# Reshaping a minibinder against a fascin domain protein

A phenylalanine, one residue from the end of its chain, offered a broad aromatic face at the binding site of a fascin domain protein from Eubacteriales. Around it lay several strands and their connecting loops. This protein was the target for a minibinder of 91 residues.

Target sequence: MSFMGARVVVKASNGEYLCIKESDALLTSGMYDETRNDIIFTVPAALSGAYIQTHTRDLLSIADDGLLRIKSNKESITNNETFDFICLGMNKVAIRAHNGKFVSYQKDNNRKLYAASDTIGPNEVFEVIVIFR

Starting binder sequence: MKKLLEEFLNGEKISPKVRELIEKAIEKAAKKMKARGSNSDDEYANIFLYELHEYYEKLPDEYRKEFIEVVKKMMKYGGKNKGLVANVIFR

All structures and binding effects described here were computed, and none has been tested by experiment.

The starting binder laid helix 3 across the target, between Leu47 and Phe132. Its tail formed backbone hydrogen bonds with the target's Val130 and Phe132, much as an added strand would. Every mutation was made in the binder, and each design was built on, and compared with, the best design so far.

## Design 1: Tyr50Leu

Tyr50Leu rendered the binder neither more nor less potent in the prediction, and was not kept. In helix 3, the tyrosine had touched the target's Ala6, Val43, Ala45, Val128 and Val130. Leucine retained Ala6, Val43 and Ala45, suggesting that a smaller hydrophobic side chain could serve this nonpolar patch.

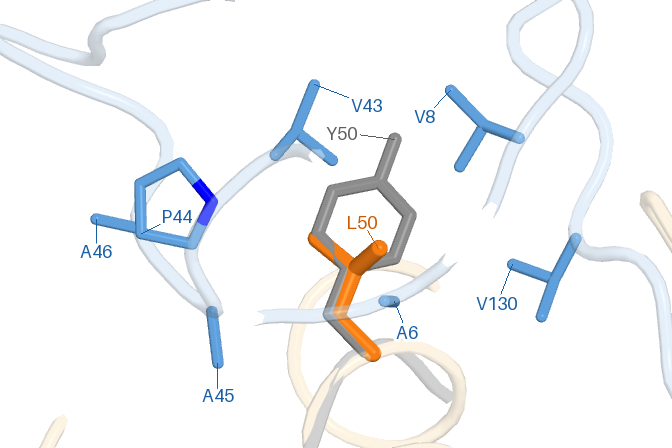
Tyr50Leu near the target's Ala6, Val43, Ala45 and Val130, with the old side chain gray, the new one orange and target residues blue. Throughout, dashed lines are the polar contacts of just the one model drawn; the description keeps to bonds found in a majority of the models.

## Design 2: Ile14Val/Lys32Leu

Our model estimated that Ile14Val/Lys32Leu diminished binding, and the pair was dropped. Loop position 14 had no lasting target contact with either residue. In helix 2, Lys32 had donated a hydrogen bond to the backbone of the target's Ala45, whereas leucine could only rest against it. Losing that bond may have mattered, although neither mutation was tried alone.

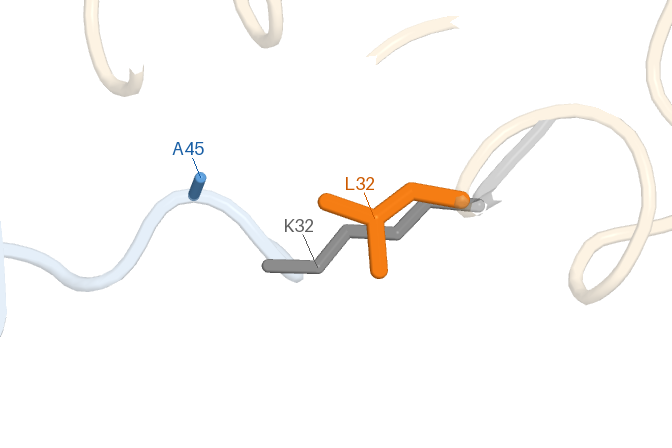
Lys32Leu beside the target's Ala45.

## Design 3: Arg64Ser/Ile89Leu

Put simply, Arg64Ser/Ile89Leu was predicted to make the binder stick about as before, and it was set aside. Arg64, in helix 4, had only grazed the target's Arg133, so serine gave up little. In the tail, leucine preserved the packing of Ile89 against the target's Tyr32, Ile129 and Ile131, along with its backbone hydrogen bonds.

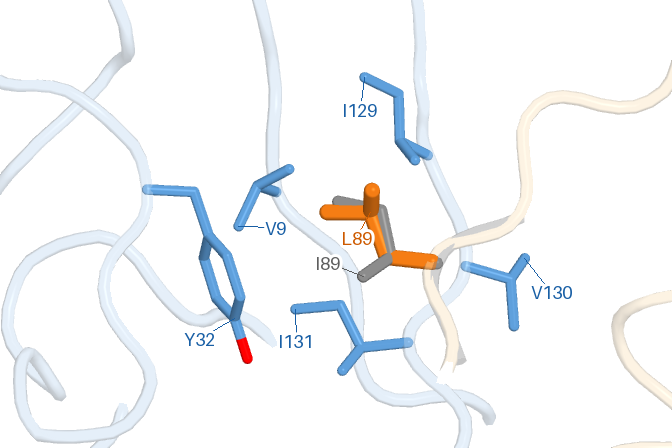
Ile89Leu among the target's Tyr32, Ile129 and Ile131.

## Design 4: His53Gly/Asn87Lys

In this model, His53Gly/Asn87Lys appeared to leave the binder worse at binding, and was discarded. His53, in helix 3, had packed against the target's Ala6, Arg7, Val130 and Phe132 and hydrogen-bonded to the Ile131 backbone. Glycine merely brushed Phe132. Lys87, in the tail, gained a salt bridge to the target's Glu127. Having no side chain and a poor tendency to form helices, glycine was a plausible cause.

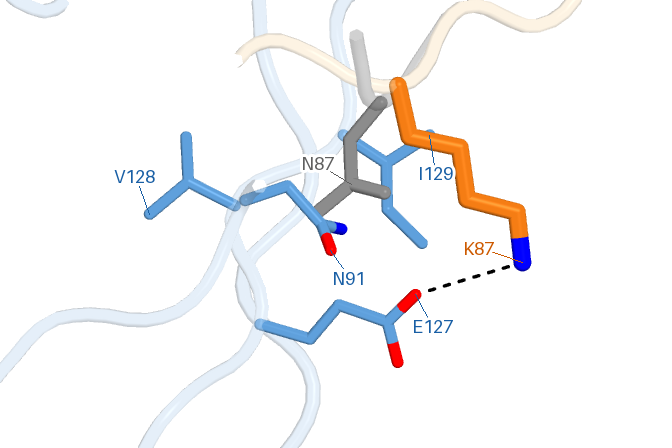
Asn87Lys near the target's Asn91, Glu127 and Ile129.

## Design 5: Arg36Lys/Phe90Met

Should Arg36Lys/Phe90Met be made, the model indicated, recognition of the target would deteriorate sharply. Arg36, in helix 2, had lain against the target's Leu47 and hydrogen-bonded to Ser48, while Phe90, in the tail, had met the target's Phe132. No reliable bound arrangement emerged, so the loss could not be traced to either position. Both original residues stayed.

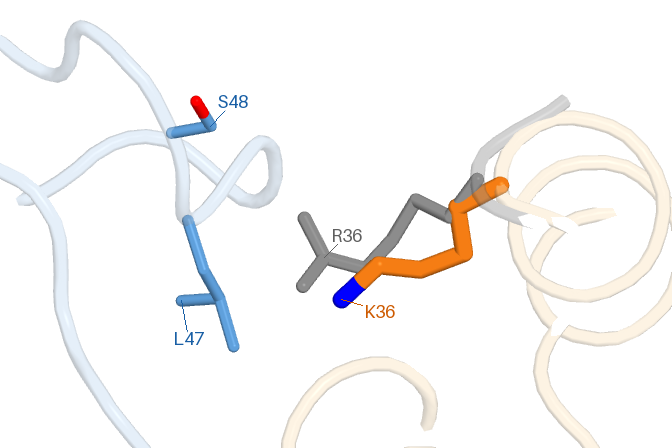
Arg36Lys beside the target's Leu47 and Ser48.

## Design 6: Glu43Ala

Glu43Ala rendered the binder less potent in the prediction, and was rejected. This helix 3 glutamate had packed against the target's Leu47 and Cys87, which alanine scarcely reached. The binder's Arg36 also lost its hydrogen bond to the target's Ser48. A longer side chain probably helped both to cover the surface and to position its neighbors.

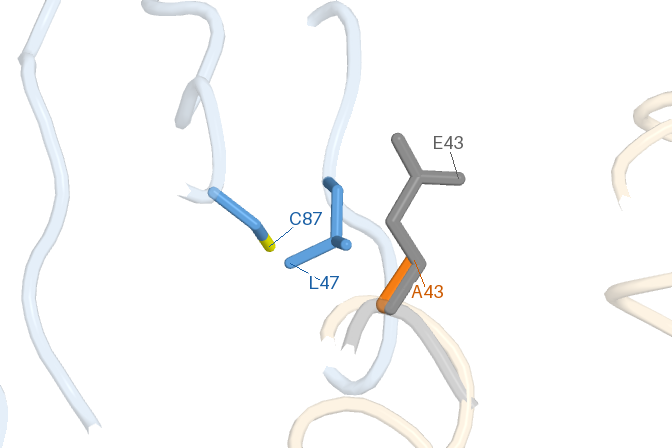
Glu43Ala next to the target's Leu47 and Cys87.

## Design 7: Leu52Lys

Our model estimated that Leu52Lys greatly diminished binding, so leucine stayed. This helix 3 residue had made only glancing contact with the target's Phe132, yet the lysine variant could not be placed on the target with confidence. So small a contact did not explain the result. Perhaps the charge disturbed the binder's own hydrophobic packing.

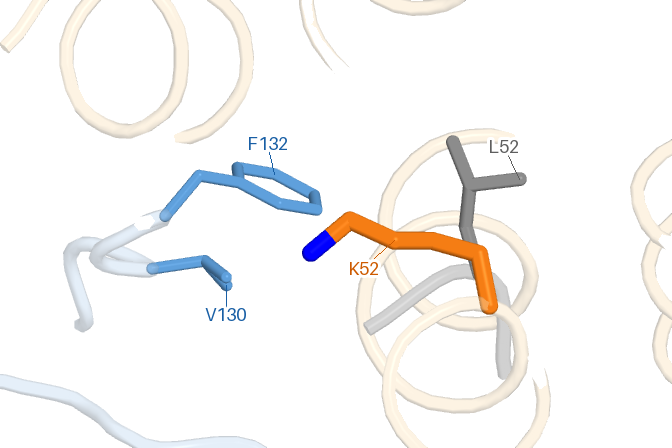
Leu52Lys, with the variant laid onto the earlier design's pose, near the target's Val130 and Phe132.

## Design 8: Glu57Ser

Put simply, Glu57Ser left the binder's predicted grip about the same, and was not adopted. Glu57, in helix 3, had formed a salt bridge with the target's Arg7, while serine made no persistent contact. The bridge apparently contributed little, as is common when water competes for both charges.

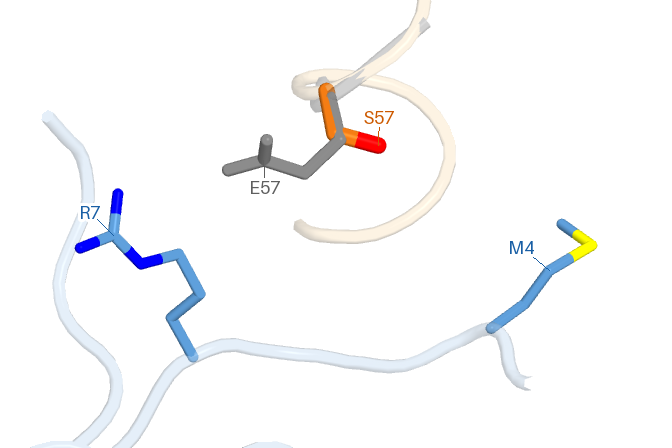
Glu57Ser near the target's Met4 and Arg7.

## Design 9: Tyr50Leu/Glu54Ile

In this model, Tyr50Leu/Glu54Ile appeared to leave the binder far better at binding, and it became the best design so far. Leu50 touched the target's Ala6 and Ala45. One helical turn along, Ile54 lay against the target's Gly5, as glutamate had. Because Tyr50Leu alone had been neutral, the gain pointed to isoleucine, at least alongside Leu50. Its contacts revealed no new partner, but a hydrocarbon probably suited the glycine's surroundings better than a carboxylate, which is costly to strip of water.

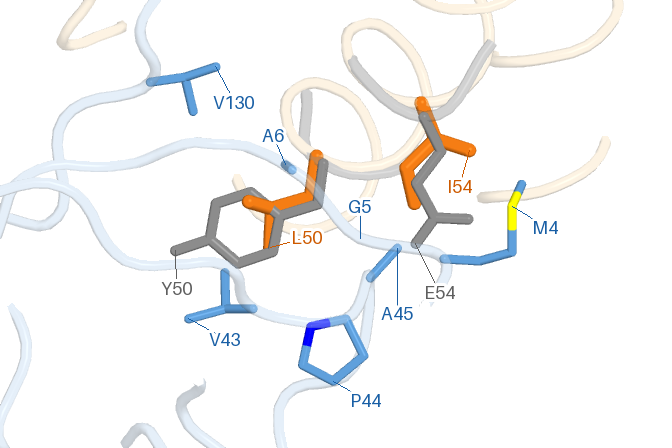
Tyr50Leu/Glu54Ile near the target's Met4, Gly5, Ala6 and Ala45.

## Design 10: Asn87Lys

Should Asn87Lys be made alone, recognition was expected to continue essentially unaltered, so asparagine stayed. Lysine lost the side-chain hydrogen bonds to the target's Asn91 and Glu127 and the packing against Ile129, but kept the backbone bond to Val130. This tolerance strengthened the suspicion that glycine had caused the decline in design 4.

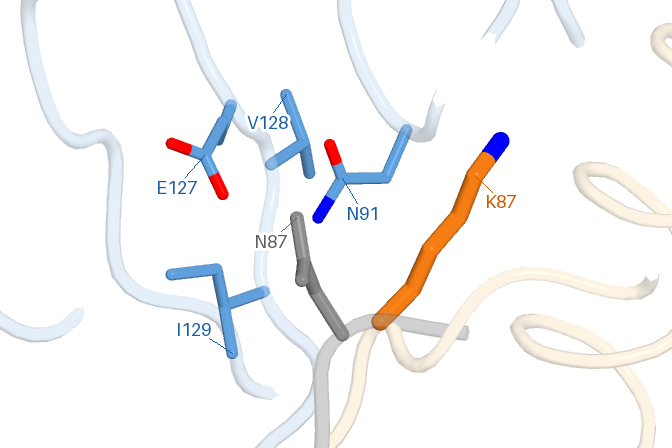
Asn87Lys beside the target's Asn91, Glu127 and Ile129.

## Design 11: His53Ala/Tyr56His

His53Ala/Tyr56His rendered the binder more potent in the prediction, and both helix 3 mutations were carried forward. Ala53 gave up the hydrogen bond to the target's Ile131 but still touched Ala6 and Phe132. Like tyrosine, His56 packed against the target's Phe132 and bonded to the Arg133 backbone. The binder's Ile54 now also reached the target's Met4 and Ala6. Smaller side chains may have let the helix settle closer, with alanine supporting it as glycine could not, though the two contributions were not separated.

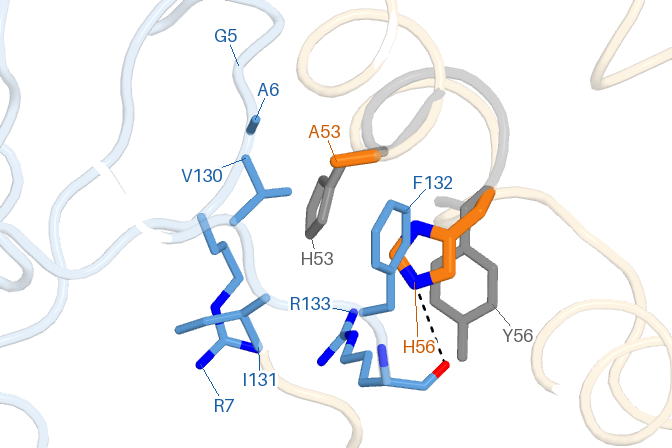
His53Ala/Tyr56His near the target's Ala6, Ile131, Phe132 and Arg133.

## Design 12: Arg64Trp

Our model estimated that Arg64Trp boosted binding, and this became the best design so far. By this stage, Arg64 in helix 4 was hydrogen-bonded to the backbone of the target's Arg133. Tryptophan exchanged that bond for packing against both Phe132 and Arg133. Its broad indole ring probably suited these aromatic and arginine side chains, covering surface that neither arginine nor the earlier serine had.

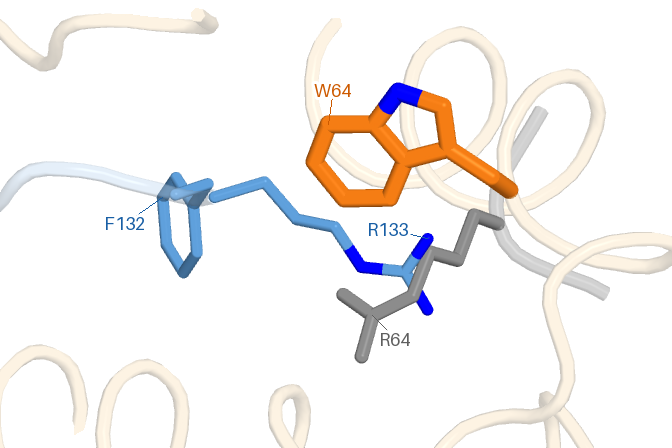
Arg64Trp against the target's Phe132 and Arg133.

## Design 13: Asp42Pro/Asn87Lys

Put simply, Asp42Pro/Asn87Lys was predicted to leave the binder sticking much as before, and was not retained. Near the start of helix 3, proline touched the target's Gly89, as aspartate had. Lys87 replaced a hydrogen bond to the target's Glu127 with a salt bridge and packed against Ile129, without evident net benefit.

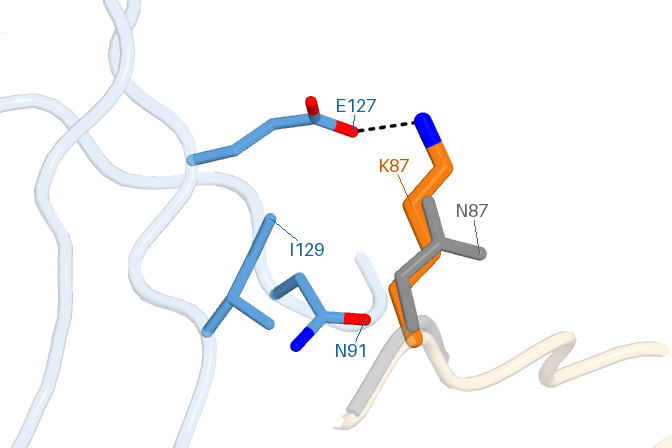
Asn87Lys with the target's Asn91, Glu127 and Ile129.

## Design 14: Ile68Arg/Val85Asn

In this model, Ile68Arg/Val85Asn appeared to leave the binder no better or worse at binding, and was passed over. Position 68, in helix 4, stayed clear of lasting target contact, and loop position 85 only skimmed the target's Met90 with either residue. Both probably lay too far toward the margins to matter.

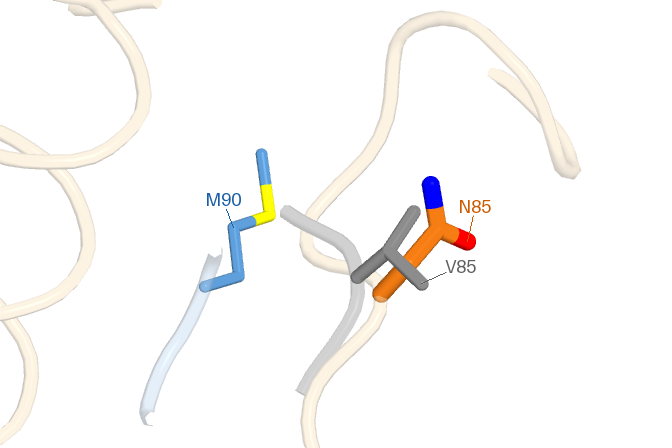
Val85Asn near the target's Met90.

## Design 15: Asp42Pro

Should Asp42Pro be made alone, the model suggested, recognition would remain about the same, so aspartate stayed. Contact with the target's Gly89 again persisted. Proline was probably tolerated because the first turn of a helix does not need the backbone hydrogen bond donor that it lacks.

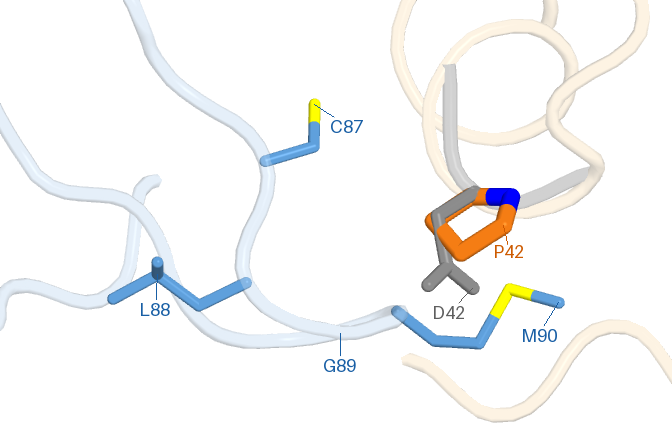
Asp42Pro beside the target's Cys87, Gly89 and Met90.

## Design 16: Ile54Glu/Trp64Lys

Ile54Glu/Trp64Lys rendered the binder far less potent in the prediction, and was discarded. Ile54 had covered the target's Met4, Gly5, Ala6 and Ala45, but glutamate touched only Gly5. Lys64 lost the target's Phe132 and hardly met Arg133. The cost could not be divided between them, but it agreed with the earlier gains from nonpolar residues at both positions.

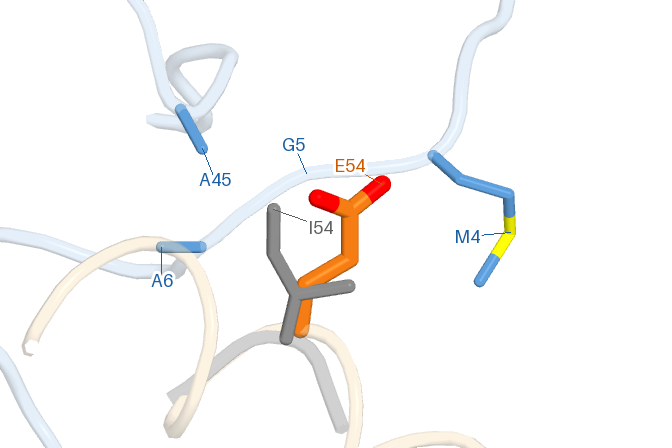
Ile54Glu near the target's Met4, Gly5, Ala6 and Ala45.

## What the target favored

The best design overall was design 12, which carried Tyr50Leu/His53Ala/Glu54Ile/Tyr56His/Arg64Trp. It was predicted to bind far better than the starting binder, with a confidently modeled interface.

Final binder sequence: MKKLLEEFLNGEKISPKVRELIEKAIEKAAKKMKARGSNSDDEYANIFLLELAIYHEKLPDEYWKEFIEVVKKMMKYGGKNKGLVANVIFR

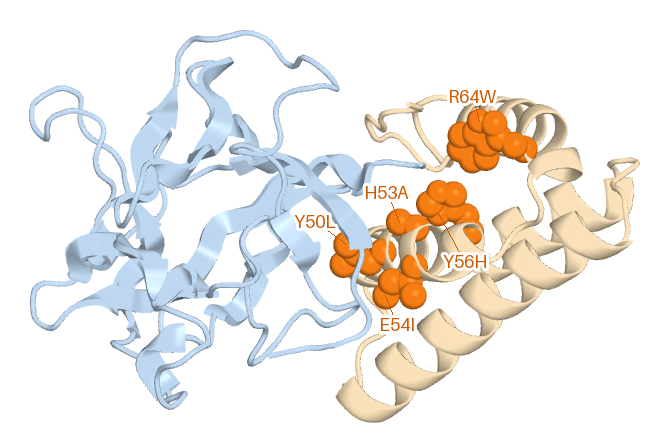
The final complex, with the target pale blue, the binder pale orange and side chains that differ from the start shown as orange spheres.

The predictions favored nonpolar cover at two places. The target's Met4, Gly5, Ala6 and Ala45 suited isoleucine at binder position 54, with leucine beside it at 50. The target's Phe132 and Arg133 suited tryptophan at binder position 64. Between these patches, alanine at 53 and histidine at 56 were favored as a pair.

The binder's tail remained paired with the target's backbone at Phe132, and position 89 accepted either isoleucine or leucine. The predictions also supported keeping the binder's Leu52 and Glu43 and, less certainly because they were changed only in pairs, Lys32, Arg36 and Phe90. Salt bridges to the target's Arg7 and Glu127 offered little apparent advantage. The choices to avoid, in these models, were lysine at binder position 52, alanine at 43, a return to charged residues at 54 and 64, and probably glycine at 53.